# Changing a nanobody against HslJ

The target was the heat shock protein HslJ from *Flavobacterium*, possibly a single domain of it.

Target sequence: MKNLTIIGVFLVVLMACGSKKTAVVAGNDPKLLNGAWELTYVAGNQAADQLYSRKKPVLNFNTEESKVNGNTGCNSFTGGILSVGVGEIRFDDQMAMTKMFCEGQGENVFLENLRKVKTFSLTDNNQTLSLTDGSIEVMRLIKK

Starting nanobody, numbered sequentially rather than by an antibody scheme: EVQLVESGGGLVQAGGSLRLSCVASGILVETHKLAWYRQPPGNERDWVATILYVKETYADSVKGRFTVSRDNAKNTLYLQMNSLEPEDTATYYCWDALGKIWGQGTLVTVSS

Here is the predicted structure of the unmutated complex.
């Protein structure tokens, strides 16, 4: 008569990995683009504070509706997003714009650089947006 | 070089189902704005469905019957077509908006 089972040690190992919630936080999620951004740098021969002394350009994204709109420092515009992913964004070259007269080269410089954008990155707790063409930064913006 | 290759077309009876595939190379289906169009015999190409990011949109004539989706690991766009009608008979094309590239098309014939 020996029926005492080893109720054997049901060691429930409590895996207390609670302090490390997840591995890496995914950076550059497209949802982080949504909202308005003010231009602080543009590639070219003239500094942005010189080109846009009257009015700073703005980009406003809606990635879920595939739309971008804003201001060139002169005219307002709206356009399409044709590719978007982690660290990736590409715009439609065809944009609808207002037709005000613009002094200086600010609008042309803005649009030329906007058309080069292929990638993006976020820094400073997602408050600084860098728009890039490969390794070349073509625009930098601050969250408004 | 961007290429889009459709497959899965064929003959199906009304009320049936088909799934079309569009295998992409040179782009990622995960990130690009992609669409399905169809060209009925003797007619122009009509928009069917679009996918970009998290959003899918459909023409009214196919809404509720057709579903666009993708498999990122296979770099493939799909069109699931249910409750097919004779009016769905067409050559179906996939399209990449950024590159303005069409596939060669796949023929779907829905018999009554």
């Amino acid at each position: 008569m020996k029926n005492l089972t080893i109720i054997g040690v049901f060691l429930v190992v409590l895996m207390a990995c609670g302090s490390k919630k997840t591995a890496v936080v995914a950076g550059n999620d497209p949802k982080l683009l949504n909202g308005a951004w003010e231009l602080t740098y543009v590639a070219g021969n003239q500094a942005a504070d010189q080109l846009y002394s009257r009015k700073k350009p703005v980009l406003n994204f809606n990635t879920e509706e595939s739309k971008v709109n804003g201001n060139t420092g002169c005219n307002s515009f709206t356009g399409g997003i044709l590719s978007v992913g982690v660290g990736e964004i590409r715009f439609d070259d065809q944009m609808a714009m207002t037709k005000m007269f613009c002094e200086g080269q600010g609008e042309n410089v803005f649009l030329e650089n906007l058309r080069k954008v292929k990638t993006f990155s976020l820094t400073d707790n997602n408050q600084t947006l860098s728009l890039t063409d490969g390794s070349i930064e073509v625009m930098r913006l601050i969250k408004k | 070089e961007v290429q889009l290759v459709e497959s899965g077309g064929g003959l199906v009876q009304a009320g049936g189902s088909l799934r079309l595939s569009c295998v992409a190379s040179g782009i990622l289906v995960e990130t690009h704005k992609l669409a399905w169009y169809r060209q009925p015999p003797g007619n122009e190409r009509d928009w069917v469905a679009t996918i970009l990011y998290v959003k899918e949109t459909y023409a009214d004539s196919v809404k509720g019957r057709f579903t666009v989706s993708r498999d990122n690991a296979k770099n493939t766009l799909y069109l699931q077509m249910n409750s097919l009608e004779p009016e769905d008979t067409a050559t179906y094309y996939c399209w990449d908006a950024l590159g303005k590239i069409w596939g060669q098309g796949t023929l779907v014939t829905v018999s009554s």

All structures and outcomes here were computed, not measured.

## 1. K33→L

In the binder's CDR1, K33 lay against target L82, and their backbones shared a hydrogen bond. For the binder carrying K33→L, predicted association was strongly disfavored relative to the starting design, which remained the running best. The mutant could not be placed reliably. Leucine can make the same backbone bond, so the old contacts did not explain the loss.

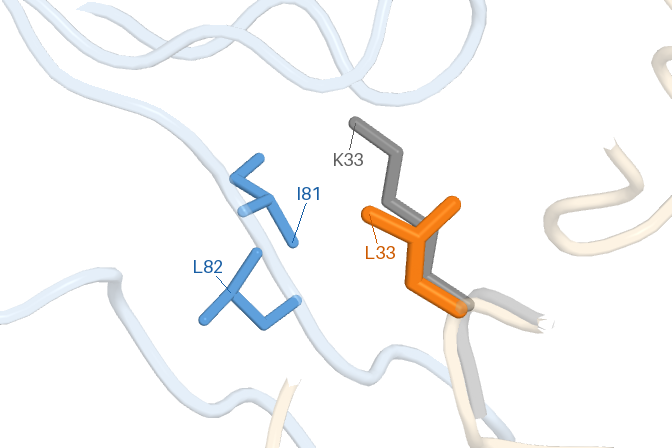
K33→L overlaid on the earlier pose, with the old side chain gray, the new one orange, and target I81 and L82 blue. Throughout, dashed lines are the polar contacts of just the one model drawn; the description keeps to bonds found in a majority of the models.

## 2. E30→T/H32→Y/L98→W

In CDR1, E30 grazed target V84, and H32 brushed target L82, S83 and E88. In CDR3, L98 rested on target L82 and R90. With E30→T/H32→Y/L98→W applied, contact was expected to weaken greatly. No dependable pose emerged. The larger rings may have crowded the interface, but no change was isolated.

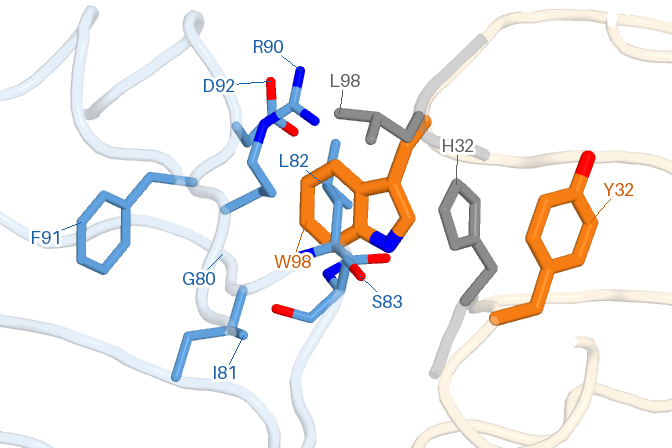
L98→W and H32→Y overlaid on the earlier pose, near target L82, S83 and R90.

## 3. Y53→E

The ring of Y53, in CDR2, touched target P30, T63 and V84. Relative to the running best, Y53→E made the nanobody a poorer predicted binder. Glutamate kept only the contact with V84, and packing against target E64 passed from binder V54 to K55. A charged side chain probably suited this largely nonpolar patch less than a ring did.

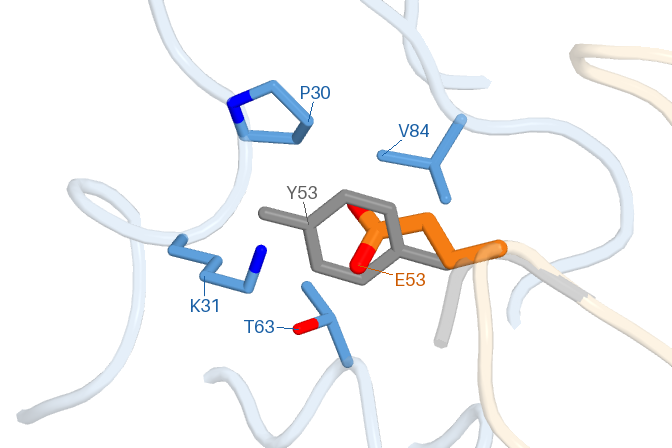
Y53→E near target P30, T63 and V84, with the old binder overlaid on the new pose.

## 4. A97→T

CDR3's A97 made only glancing contact with target L82. Placed in the running best, A97→T shifted modelled binding very unfavorably. The complex became uncertain, perhaps because a branched side chain needed more room than this position offered.

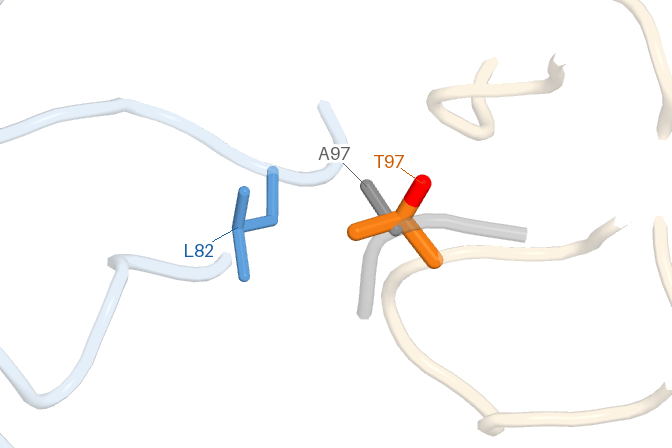
A97→T beside target L82.

## 5. T31→G/Y53→H/V54→A

CDR1's T31 hydrogen-bonded to target S83, V84 and E88. In CDR2, Y53 covered target P30, T63 and V84, and V54 met target E64. For the binder carrying T31→G/Y53→H/V54→A, computed association was heavily disfavored relative to the running best. Its placement was unresolved. Every side chain shrank, plausibly costing packing, though the effects could not be separated.

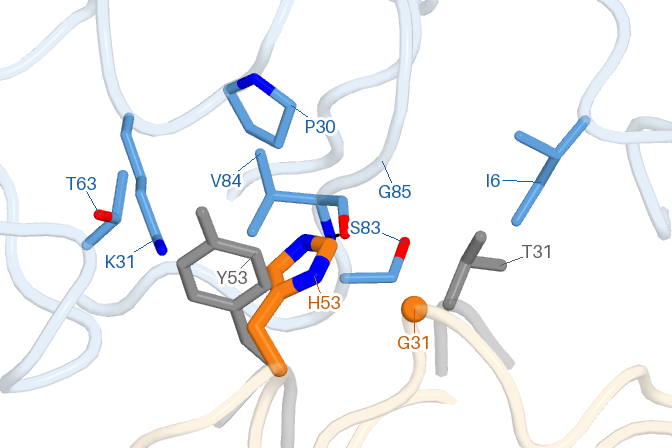
Y53→H and T31→G with target P30, T63, S83 and V84.

## 6. K33→L/L52→N/T57→K

Binder K33 paired with target L82. In CDR2, L52 leaned on target V84, while T57 had no lasting partner. With K33→L/L52→N/T57→K applied, contact was predicted to strengthen greatly, and this mutant became the running best.

The pose shifted. L33 kept the contacts with target L82 and added target S66. N52 hydrogen-bonded to S66 and the target's T63 backbone, and K57 took over binder K55's salt bridge to target E65. Binder Y53 traded target T63 for G85, while V54 reached target K31. Since K33→L alone had fared badly, the CDR2 changes probably created a setting that accommodated leucine, their polar groups suiting this polar, acidic stretch of the target.

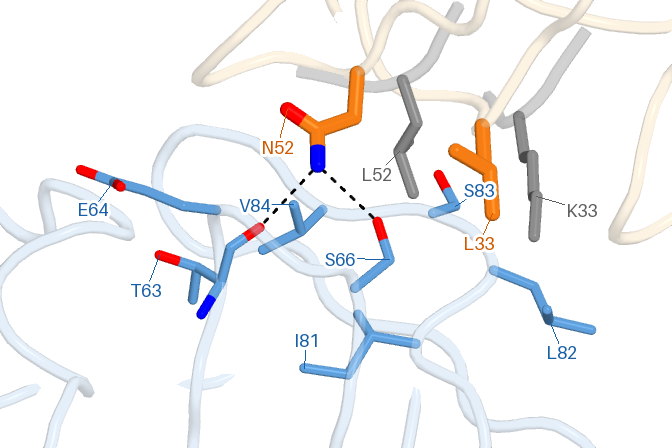
L52→N and K33→L with target T63, S66, L82 and V84.

## 7. L98→M

Binder L98 still sat against target L82 and R90. Relative to the new running best, L98→M made the nanobody a far poorer predicted binder. No trustworthy arrangement was found. Methionine is also hydrophobic, so leucine's branched shape may have mattered.

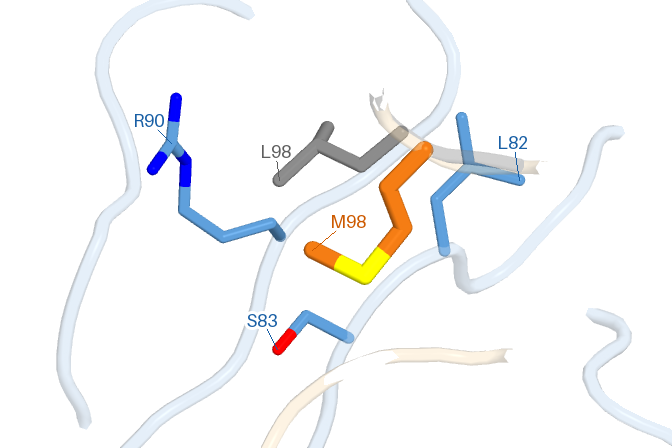
L98→M overlaid on the earlier pose, beside target L82, S83 and R90.

## 8. N52→H/A97→S/L98→H

Binder N52 bonded to target T63 and S66, A97 skimmed target L82, and L98 contacted target L82 and R90. In the running best, N52→H/A97→S/L98→H shifted computed binding very unfavorably. The mutant had no well-defined position on the target. Disrupted hydrogen bonds, a more polar CDR3, or both could have been responsible.

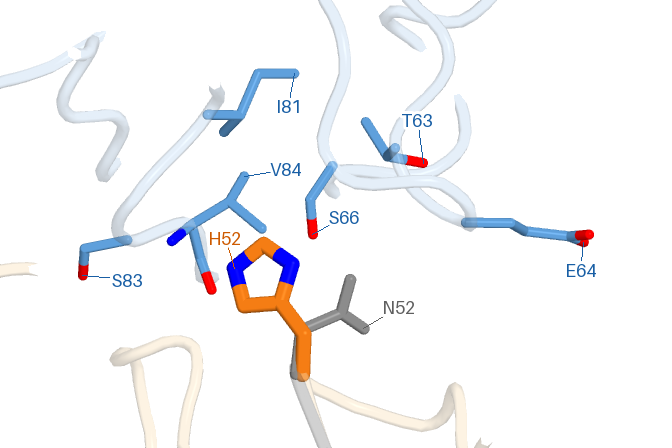
N52→H overlaid on the earlier pose, near target T63, E64 and S66.

## 9. T31→I/N52→D/K100→W

Binder T31 bonded to target S83, V84 and E88, and N52 to target T63 and S66. CDR3's K100 formed a salt bridge with target D92. For the binder carrying T31→I/N52→D/K100→W, predicted association was strongly disfavored relative to the running best. New contacts could not be assigned. Losing a hydroxyl, removing a positive charge and putting an acid near target E64 were all plausible costs.

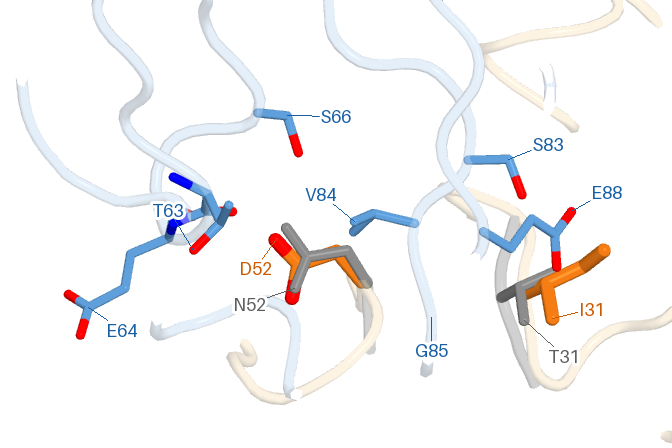
T31→I and N52→D overlaid on the earlier pose, with target T63, S66, S83 and E88.

## 10. N52→H

This mutant changed only binder N52, the partner of target T63 and S66. With N52→H applied, contact was expected to weaken sharply. No reliable pose remained, even with CDR3 untouched. Histidine can form hydrogen bonds, but its ring probably could not reproduce the smaller amide's geometry.

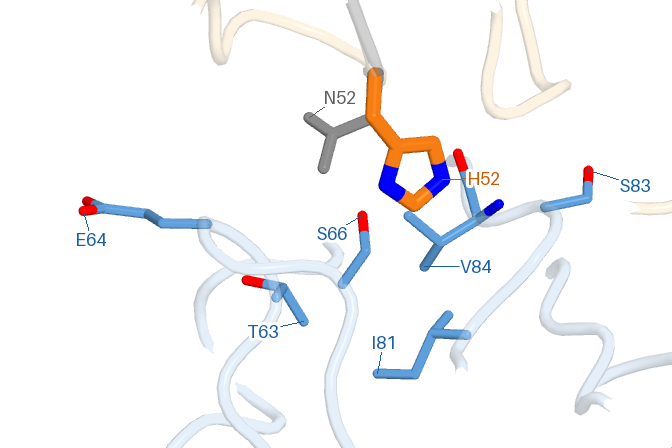
N52→H alone, overlaid on the earlier pose beside target T63, E64 and S66.

## 11. V54→L

Binder V54 rested against target K31 and E64. Relative to the running best, V54→L made the nanobody a better predicted binder, and the change was carried forward. L54 kept both contacts and added target T63. Binder N52 gained a hydrogen bond to the target's E64 backbone, and K55 regained its bridge to target E65. Leucine's extra reach likely seated CDR2 more snugly against this short helix.

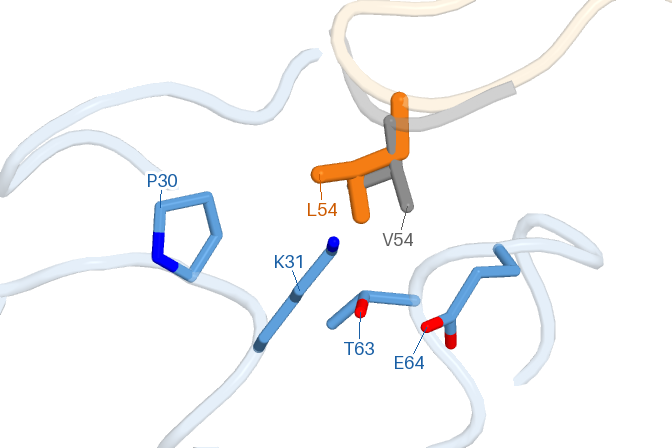
V54→L among target P30, K31, T63 and E64.

## 12. L28→N

CDR1's L28 had no persistent contact with the target. L28→N shifted modelled binding favorably, and the mutant became the running best. N28 only brushed target E88, while binder H32 lost its packing against target S83. These contacts did not explain the gain, although a polar residue may have suited the interface's edge.

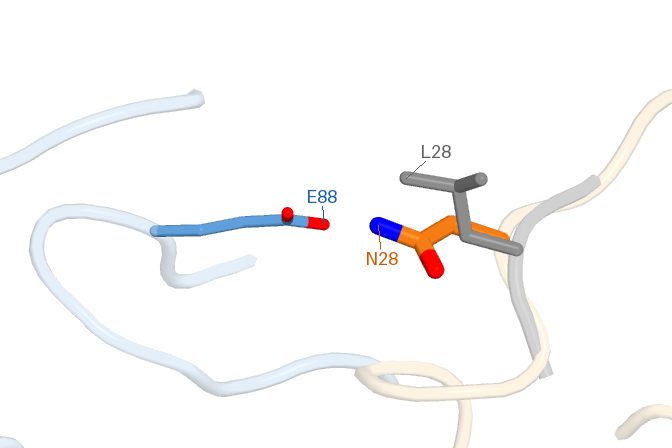
L28→N near target E88.

## 13. K55→D

CDR2's K55 formed a salt bridge with target E65. For the binder carrying K55→D, computed association was heavily disfavored relative to the running best. The pose moved, and D55 found no stable partner. Reversing the charge probably turned attraction into repulsion near target E64 and E65.

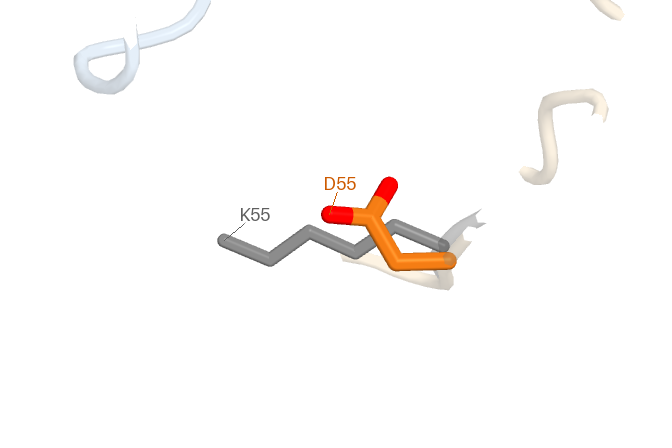
K55→D with the old binder overlaid on the new pose and no target residue close enough to draw.

## 14. L34→M/N52→L/L54→V

CDR1's L34 lacked a regular target contact. Binder N52 bonded to target T63, E64 and S66, and L54 touched target K31, T63 and E64. With L34→M/N52→L/L54→V applied, contact was predicted to weaken greatly.

L52 lay against target S66, S83 and V84 without the hydrogen bonds, V54 disengaged, and binder K55 and K100 lost their salt bridges. The reversions probably undid CDR2's fit, though a contribution from M34 could not be excluded.

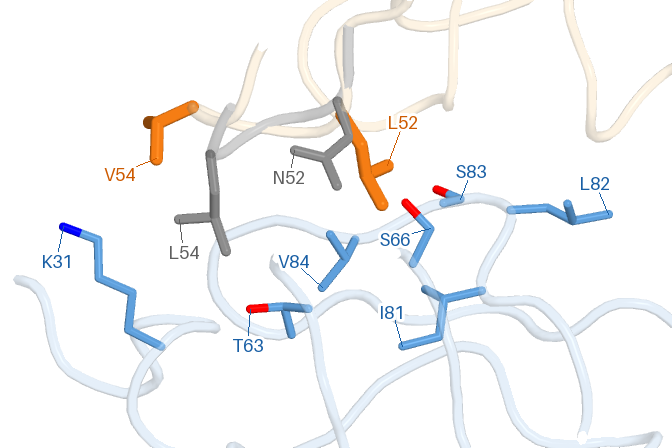
N52→L and L54→V with target K31, T63, S66, S83 and V84.

## 15. L33→I

Binder L33 touched target S66 and L82, pairing backbones with the latter. Relative to the running best, L33→I made the nanobody a much poorer predicted binder. I33 held on to L82 but lost S66, and binder K100 lost its bridge to target D92. Branching closer to the backbone likely left isoleucine unable to span the same surface.

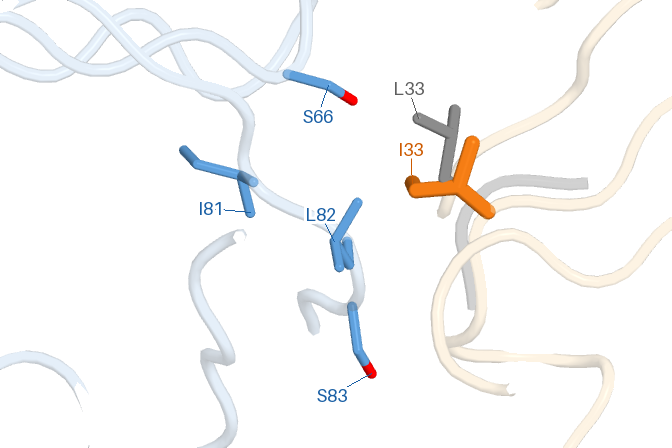
L33→I beside target S66, I81, L82 and S83.

## 16. L33→F

The same binder leucine, spanning target S66 and L82, was next replaced by phenylalanine. In the running best, L33→F shifted predicted binding unfavorably. F33 kept those contacts and the backbone bond, but the pose moved and binder K55 came against target E64. The ring may have fitted only by displacing the binder.

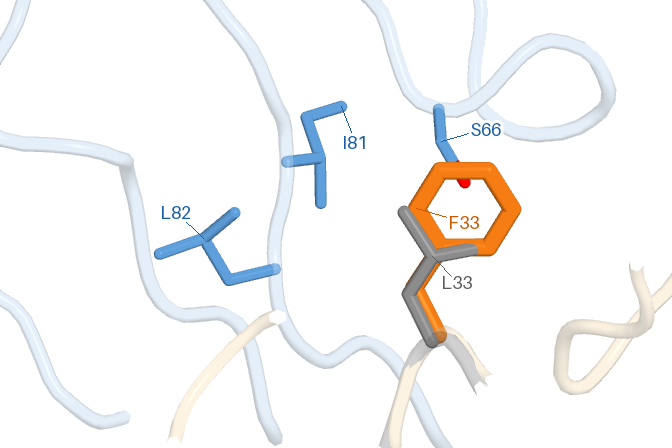
L33→F beside target S66, I81 and L82.

## 17. L54→T

Binder L54 lay across target K31, T63 and E64. For the binder carrying L54→T, modelled association was disfavored relative to the running best. T54 retained only K31, although binder T31 gained packing against target G85, and H32 against target S83. Like valine, threonine was probably too short to fill the site.

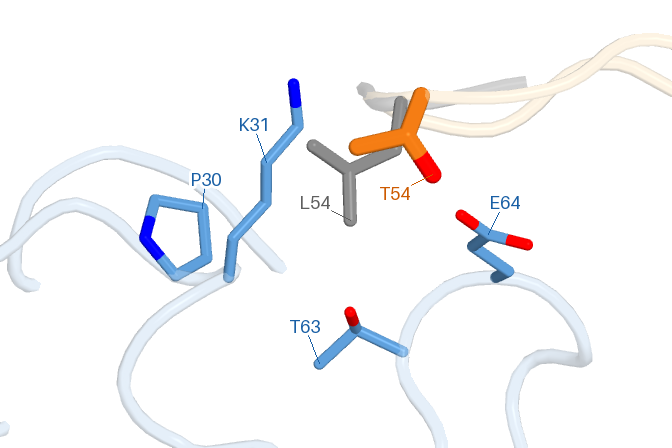
L54→T among target P30, K31, T63 and E64.

## What the predictions favored

The best design was mutant 12, carrying L28→N/K33→L/L52→N/V54→L/T57→K. Its predicted binding was far better than the starting design's, and its interface was modelled with confidence.

Final sequence: EVQLVESGGGLVQAGGSLRLSCVASGINVETHLLAWYRQPPGNERDWVATINYLKEKYADSVKGRFTVSRDNAKNTLYLQMNSLEPEDTATYYCWDALGKIWGQGTLVTVSS

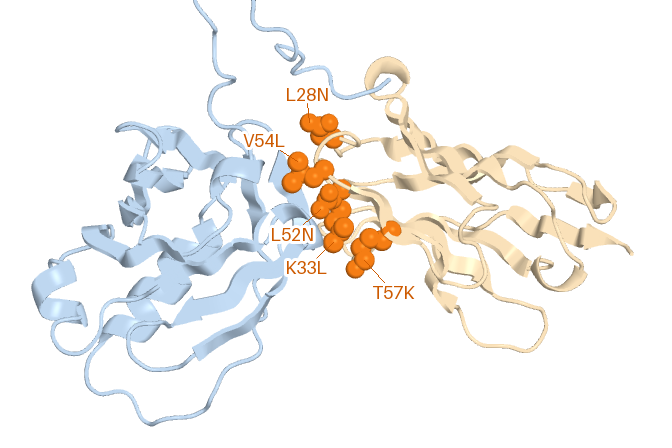
The final complex, with the target pale blue, the binder pale orange, and side chains that differ from the start as orange spheres.

Along the target's L82–G85 strand, the predictions favored a binder that paired backbones through T31 and L33, with T31 also bonding to target E88. Leucine was preferred at binder position 33, but only in designs that also carried N52 and K57. Aromatic Y53 covered target P30, V84 and G85, while branched L98, beside a small A97, covered target L82 and R90.

At the target's T63–S66 stretch, they favored a compact amide at binder position 52 and leucine's reach at 54. Positive charges met the acids: binder K55 and K57 paired with target E65, and K100 with target D92, though only K55 was tested alone. Asparagine was preferred to leucine at binder position 28, for unclear reasons.

The binder changes to avoid were acids at 53 or 55, histidine at 52, short side chains at 54, threonine at 97, and even the conservative-looking isoleucine or phenylalanine at 33 and methionine at 98.